Client: The target is the ParE-like toxin of a Cupriavidus toxin/antitoxin system: MKLLWTPQALKQRIAIRSFIAQHDPIAAVRMERRLNEAAARLLHFPELGTASRCTGAREYVAHEHYRLIYEFNEGVIWIIGIAHTSRRSL

The starting antibody Fv is: VH: EVQLQQSGAEIVRSGASVKLSCAASGFTYPNPIIHWVKQRPEQGLEWIGWIFLFNGRKAYAPKFQGKATMTADTSSNTAYLQLSRLTSEDTAVYFCNGDPGFYSPDNESYWGQGTTLTVSS VL: DVLMTQTPLSLPVSLGDQASISCRSSQSLLDDYGDNLLEWYLQKPGQSPKLLIYKASNRASGVPDRFSGSGSGTDFTLKISRVEAEDLGVYYCFQNFELPQTFGGGTKLEIK

Backbone model:
């Protein structure tokens, strides 16, 4: 089982950290840890996220404000994005 | 700024094929999801399918399987829609619609200007 | 396939009127997170469609607050509190819940 981050998802992760750090650098570090721990849970439980009936991409609630968007195929998990919970779904 | 630039109008003979393009620029994420939508004259909107520019994953509406072929060129951030064995029923405006594919801060859906296809007998 | 039925097909109004457009789906659009995956689009004459409402009730960026979406499950409504000339055109509901994604048949908002 492999877990990989797309370049886009890495850019989003950096943007989230930077946005939070403008107001609270400690909270930014805590959020990055939360997102990493959520991704690590998907390695053990790749079907925790709810699959879209449209795209097949899965959404996993990592935090009350953030979902991990990922695909799980043939033993590989691709984190393809991070979405704010109040935003438009895939 | 985000733009979807569609290829110009086409007049094509019945029975032939055509390839339409939709070039995405200005997206924060280099490989968005592109939807294709058909609108016949004086008719409503029909969803054709979507394609992930990131990895080429795609899905078609059943009506368009065998008629439409979606492809992508990630290096130019361009989606293509090929229509085969054209008939008068394929005469329509074809729109592309870009979704970033991720929950970005922008709650926007970006549309190309549409490409008019006319199938002549 | 999820069938999307819009009523009315044509809605003549005077400027300043309230308008109400209905969309009914053949199955529930409510996902596991409690979100209704229903969108509303406006296509003005000669233009591409533009997103108005997502998740049944959330206005897209730049959409005036005179537009409101409501409903859940299978029954959805778009309301325009005070119709302006720029609101004229064809309104489509769209489900993003299940393949194949489908549009409603459209509702034409036009001047009496």

Consultant: The structures and binding effects here, however plausible, are computed predictions, not measurements.

Client: Numbering each chain sequentially, the first round swaps heavy serine 109 to aspartate and light lysine 55 to phenylalanine. What happens?

Consultant: Heavy Ser109 grazes target Arg88; light Lys55 hydrogen-bonds to target Arg87's backbone, near the like-charged Arg67. The pair ranks worse, so the start remains the template, our running best. No reliable pose emerges to explain why.

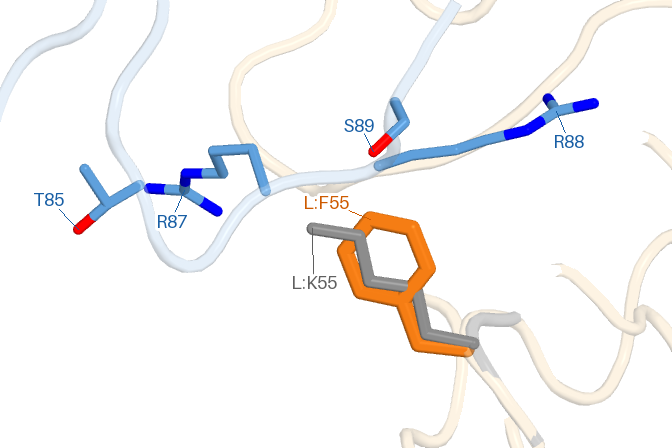
Light lysine 55 to phenylalanine on the earlier pose, old side chain gray and new orange, with target Arg87 and Arg88 in blue. Dashes in these pictures mark polar contacts in a single prediction; the text counts only contacts that most of the models share.

Client: And heavy phenylalanine 54 to tyrosine with heavy phenylalanine 102 to tryptophan?

Consultant: Heavy Phe54 rests against target Thr6 and Ile80, while heavy Phe102 brushes target Gln12 and Leu90. Predicted affinity rises, and both enter the template. The tyrosine adds a hydrogen bond to target Glu71 and contact with Trp78. The tryptophan meets target Arg87 and pairs backbones with His84. Either could be responsible.

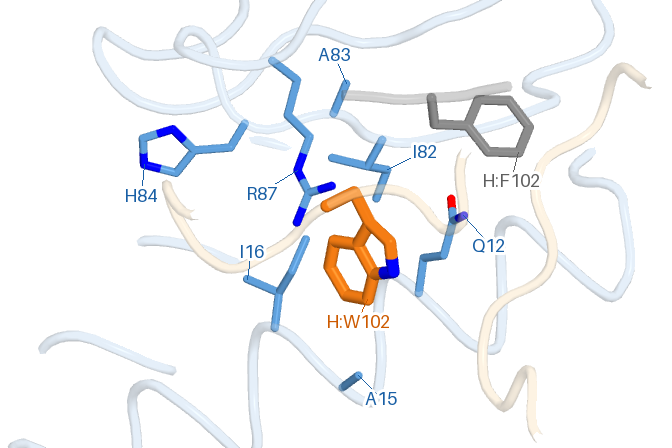
Heavy phenylalanine 102 to tryptophan, near target His84 and Arg87.

Client: What about heavy glycine 101 to proline plus light glutamate 98 to isoleucine?

Consultant: The glycine hardly reaches target Arg87; the glutamate lies against target Arg53. Predicted affinity falls sharply, with no dependable pose. Proline may distort the loop, or removing an acid beside arginine may hurt.

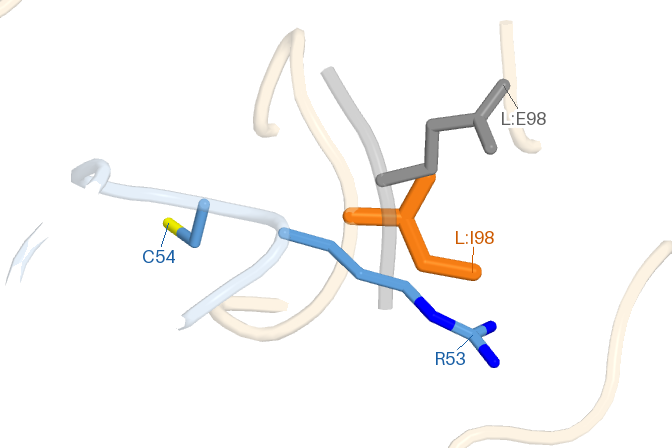
Light glutamate 98 to isoleucine, near target Arg53 and Cys54.

Client: Light leucine 99 to isoleucine?

Consultant: The leucine sits against target Cys54. The swap is predicted to be deleterious. Branching nearer the backbone may fit poorly, but the pose is too uncertain to tell.

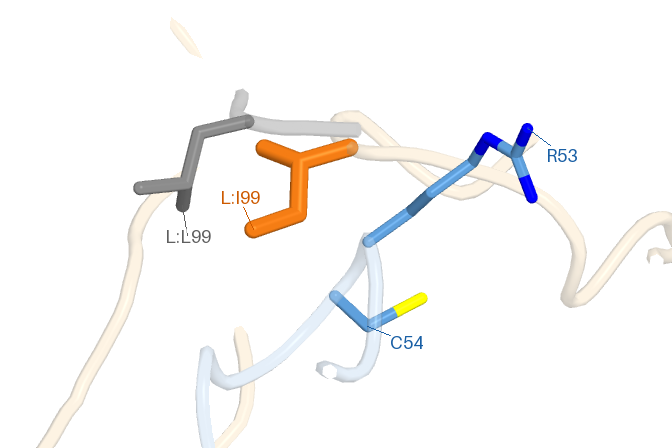
Light leucine 99 to isoleucine, beside target Arg53 and Cys54.

Client: How does heavy glycine 101 to isoleucine fare?

Consultant: This CDR-H3 glycine only skims target Arg87. The modelled interface improves, and isoleucine joins the template. It nestles among target Ile69, Gly81, Ile82, Ala83 and Leu90, its backbone hydrogen-bonding to Gln12. It probably fills a hydrophobic patch that glycine leaves vacant.

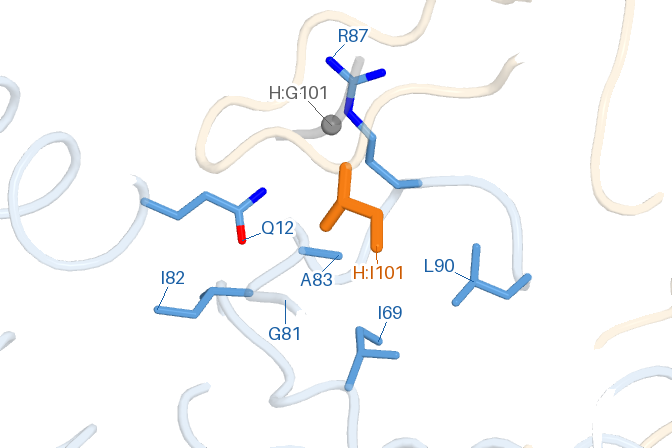
Heavy glycine 101 to isoleucine, among target Ile69, Ile82 and Leu90.

Client: Light leucine 99 to serine?

Consultant: The leucine now just brushes target Arg53 and Cys54. The variant ranks worse. Serine contacts target Cys54, but heavy Ile101 loses its hydrogen bond and some packing. Since isoleucine also ranks worse at light 99, leucine's particular shape may matter.

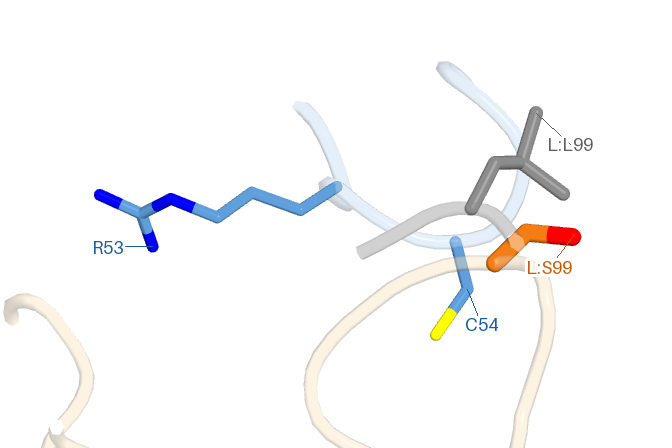
Light leucine 99 to serine, beside target Arg53 and Cys54.

Client: And heavy tyrosine 54 to serine?

Consultant: The tyrosine touches target Thr6 and Ile80 and hydrogen-bonds to Glu71. Predicted affinity decreases. Serine keeps no lasting contact, probably being too short to deliver its hydroxyl or replace the ring's packing.

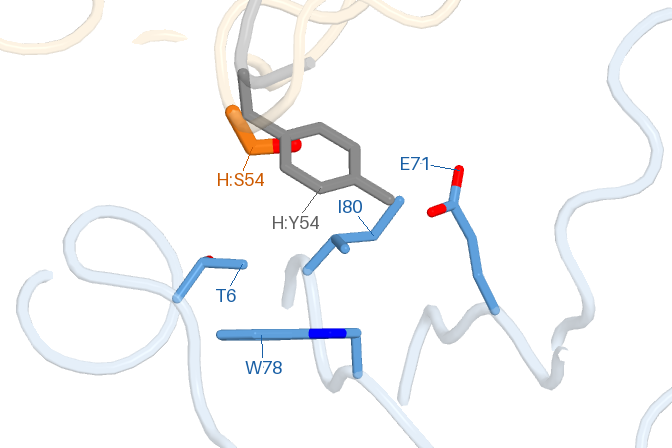
Heavy tyrosine 54 to serine, near target Thr6, Glu71 and Ile80.

Client: Suppose we swap heavy tyrosines 54 and 103 to phenylalanine?

Consultant: Heavy Tyr54 has those same contacts; heavy Tyr103 lies against target Ala15, Ile16, Phe19 and Tyr66. The modelled interface deteriorates. Both rings still pack, but hydrogen bonds to target Glu71 and Tyr66 disappear. The latter comes from the binder's backbone, so missing hydroxyls may be only part of the explanation.

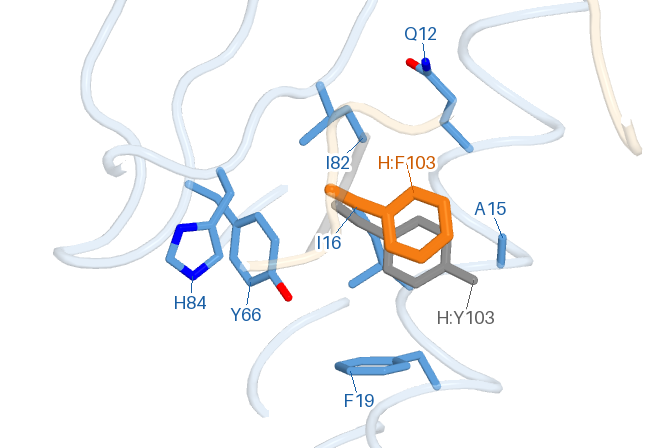
Heavy tyrosine 103 to phenylalanine, near target Ile16, Phe19 and Tyr66.

Client: Heavy isoleucine 101 to phenylalanine?

Consultant: The isoleucine occupies the patch around target Ile69. The swap is predicted to be neutral, so the template stays. Phenylalanine retains target Ile69, Gly81 and Leu90 and the bond to Gln12, suggesting that either hydrophobic shape serves.

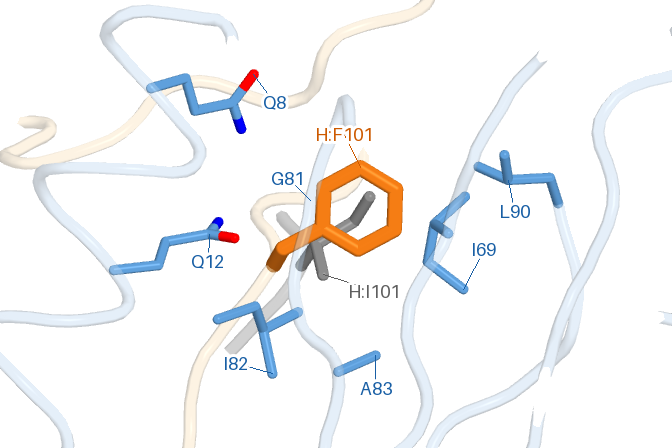
Heavy isoleucine 101 to phenylalanine, among target Ile69, Gly81 and Leu90.

Client: What of heavy arginine 57 to phenylalanine with heavy serine 104 to aspartate?

Consultant: The arginine forms a salt bridge with target Glu71 and hydrogen-bonds to Thr55's backbone; the serine grazes target His84 and Arg87. This ranks far worse and yields no trustworthy pose. Phenylalanine cannot replace those polar bonds, though the aspartate may also contribute.

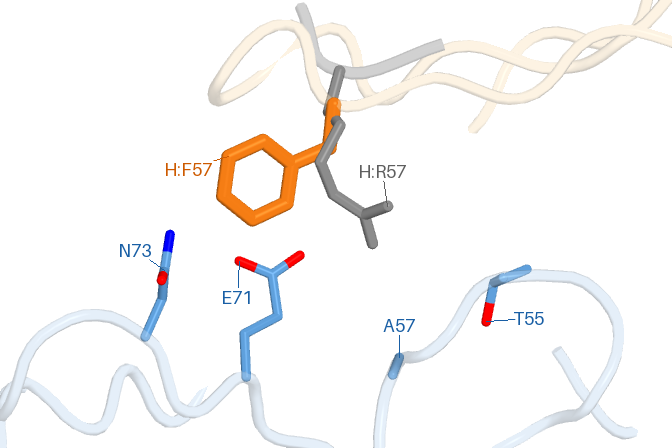
Heavy arginine 57 to phenylalanine, near target Thr55 and Glu71.

Client: Heavy isoleucine 33 to tyrosine?

Consultant: The isoleucine scarcely reaches target Thr55 and Leu90. Predicted affinity increases, making this the template. In a shifted pose, tyrosine contacts target Thr55, Ala57 and Ile80 and hydrogen-bonds to Glu71. Its longer reach apparently outweighs heavy Tyr29's lost contacts with the target helix.

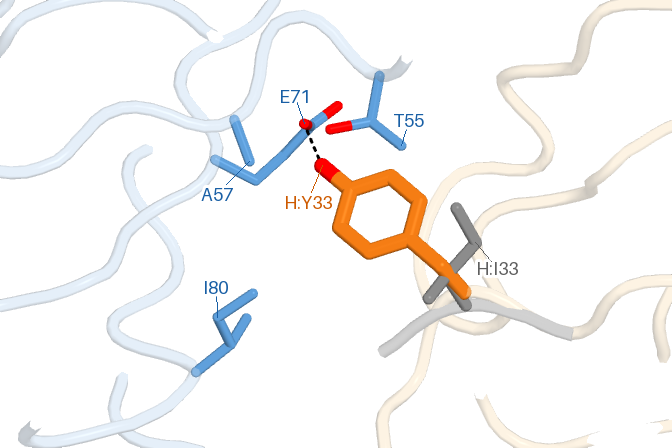
Heavy isoleucine 33 to tyrosine, near target Thr55, Ala57, Glu71 and Ile80.

Client: Light phenylalanine 97 to tryptophan?

Consultant: The phenylalanine leans on target Arg53. Predicted affinity is essentially unchanged, and the template stands. Tryptophan makes the same contact, so a larger ring seems to add little.

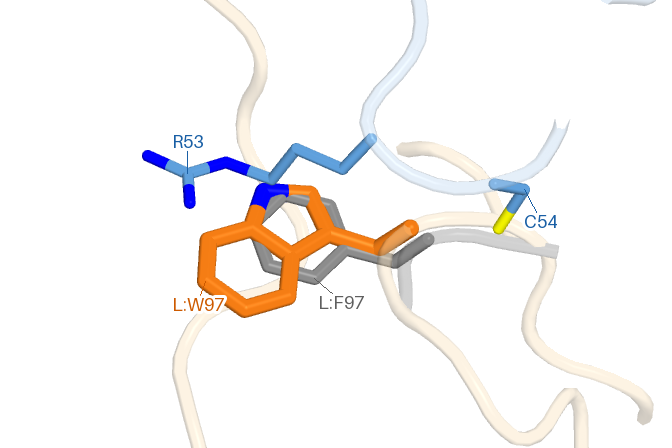
Light phenylalanine 97 to tryptophan, beside target Arg53.

Client: How about light tyrosine 33 to lysine with light phenylalanine 97 to serine?

Consultant: The tyrosine touches and hydrogen-bonds to target Thr50, while the phenylalanine meets target Arg53. Together, the swaps are predicted to be deleterious. The pose moves: lysine forms a salt bridge with target Glu59 but approaches the positive Arg67, and serine hydrogen-bonds to target Arg53. Repulsion or lost aromatic packing could outweigh the new bonds.

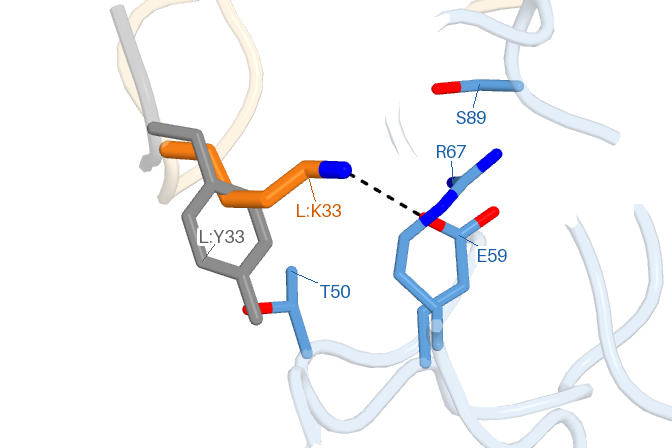
Light tyrosine 33 to lysine, near target Thr50, Glu59 and Arg67.

Client: Light asparagine 96 to leucine?

Consultant: The asparagine makes marginal contact with target Cys54. Predicted affinity falls. Leucine's contact is equally marginal, so the contacts leave this unexplained.

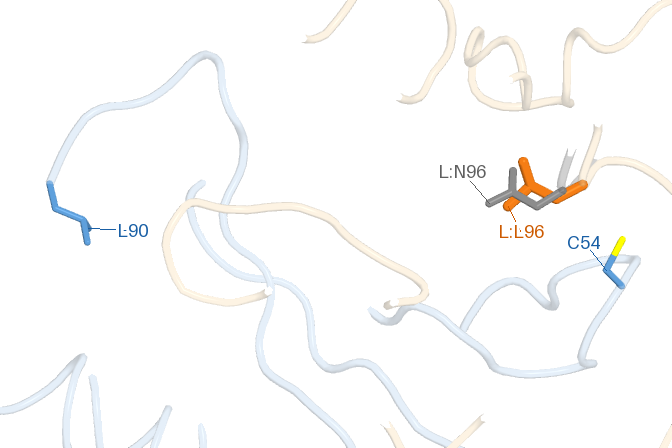
Light asparagine 96 to leucine, near target Cys54 and Leu90.

Client: And heavy phenylalanine 52 to tyrosine with heavy tyrosine 103 to phenylalanine?

Consultant: Heavy Phe52 lies against target Glu71, Trp78 and Ile80; heavy Tyr103 now touches target Ala83. The modelled interface deteriorates badly. In an altered pose, the new tyrosine retains only target Ile80, the new phenylalanine meets target Gln12, and heavy Tyr33 loses its bond to target Glu71. Either swap could drive this rearrangement.

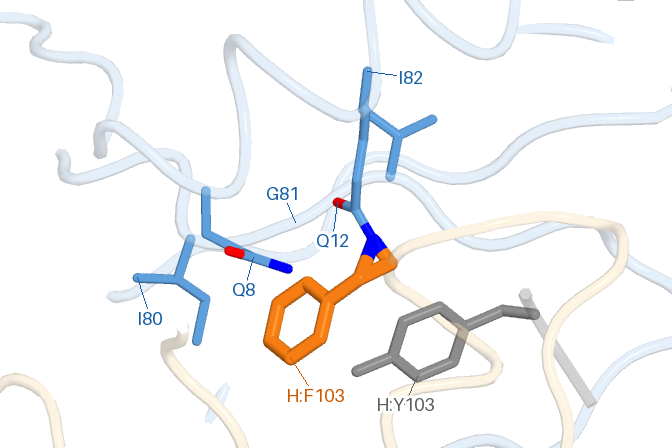
Heavy tyrosine 103 to phenylalanine, near target Gln12 and Ile82.

Client: Heavy phenylalanine 52 to tryptophan, alone?

Consultant: The phenylalanine again starts against target Glu71, Trp78 and Ile80. Predicted affinity decreases steeply. Tryptophan trades target Trp78 for Thr55 and Ala57 as the pose shifts, and heavy Tyr33 again loses its hydrogen bond. Both rounds suggest little room for anything larger than phenylalanine.

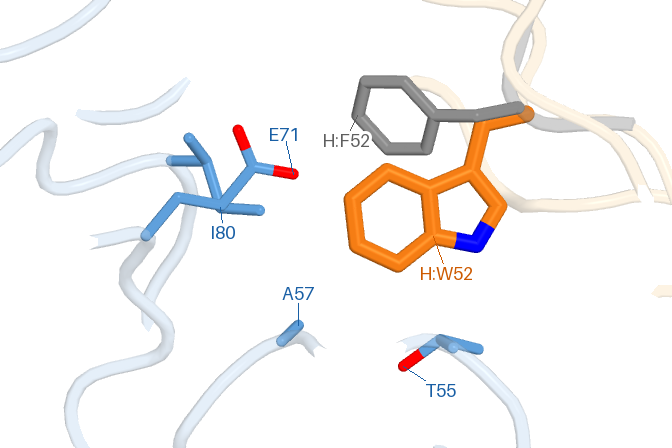
Heavy phenylalanine 52 to tryptophan, near target Thr55, Glu71 and Ile80.

Client: What about heavy proline 30 to methionine with heavy serine 104 to methionine?

Consultant: The proline grazes target Gln8, and the serine target Gln12. The pair ranks better and enters the template. With the pose shifted, heavy Met30 only brushes target Gln12, while heavy Met104's backbone hydrogen-bonds to target Arg87. Heavy Tyr29 and Asn31 engage the target helix, although heavy Tyr33 loses its bond to target Glu71. The gain may reflect loop repositioning, and neither swap can be credited alone.

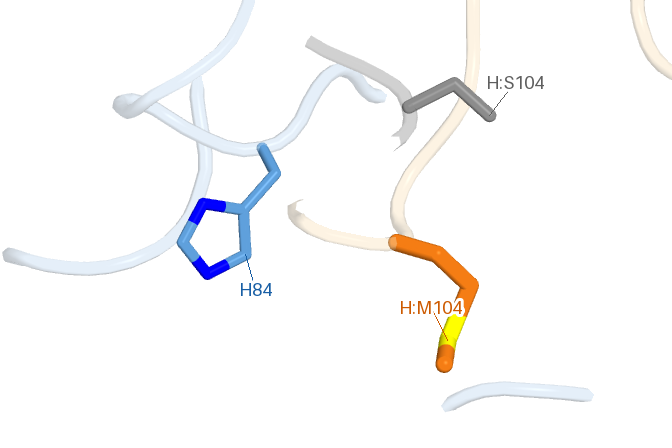
Heavy serine 104 to methionine, near target His84.

Client: Which design is best overall?

Consultant: This latest template, which ranks far better than the start and has a confidently predicted interface. Its new residues are heavy Met30, Tyr33, Tyr54, Ile101, Trp102 and Met104: VH: EVQLQQSGAEIVRSGASVKLSCAASGFTYMNPYIHWVKQRPEQGLEWIGWIFLYNGRKAYAPKFQGKATMTADTSSNTAYLQLSRLTSEDTAVYFCNGDPIWYMPDNESYWGQGTTLTVSS VL: DVLMTQTPLSLPVSLGDQASISCRSSQSLLDDYGDNLLEWYLQKPGQSPKLLIYKASNRASGVPDRFSGSGSGTDFTLKISRVEAEDLGVYYCFQNFELPQTFGGGTKLEIK

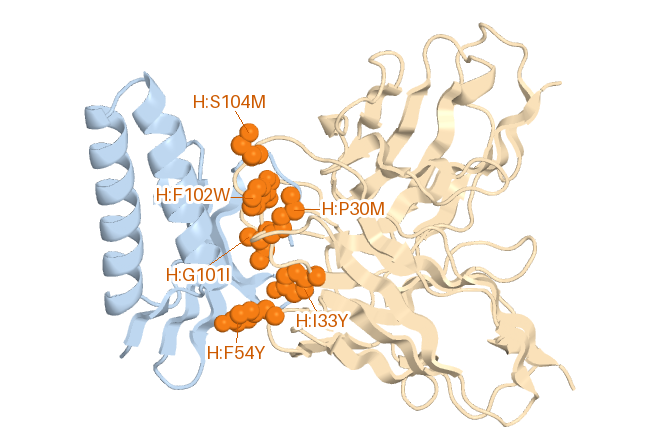
The final complex, target pale blue and binder pale orange, with changed side chains as orange spheres.

Client: So what does this target want from a binder?

Consultant: The predictions favor a substantial hydrophobic residue at heavy 101, against target Ile69 and Leu90. Beside it, they favor aromatic heavy Trp102 and Tyr103, whose backbones pair with target His84 and Ile82. Tyrosines suit heavy 33 and 54, near target Thr55 and Thr6 respectively, and phenylalanine suits heavy 52, against target Ile80.

Around that core, the favored models keep complementary charges: heavy Arg57 with target Glu71, light Glu98 with target Arg53, and heavy Asp99 and light Glu39 with target Arg88. Light 97 accepts phenylalanine or tryptophan.

The predictions argue against enlarging heavy Phe52, shrinking heavy Tyr54 to serine, replacing light Leu99, or putting leucine at light 96. Proline at heavy 101 and removal of charged partners also look risky, though that evidence comes only from paired swaps.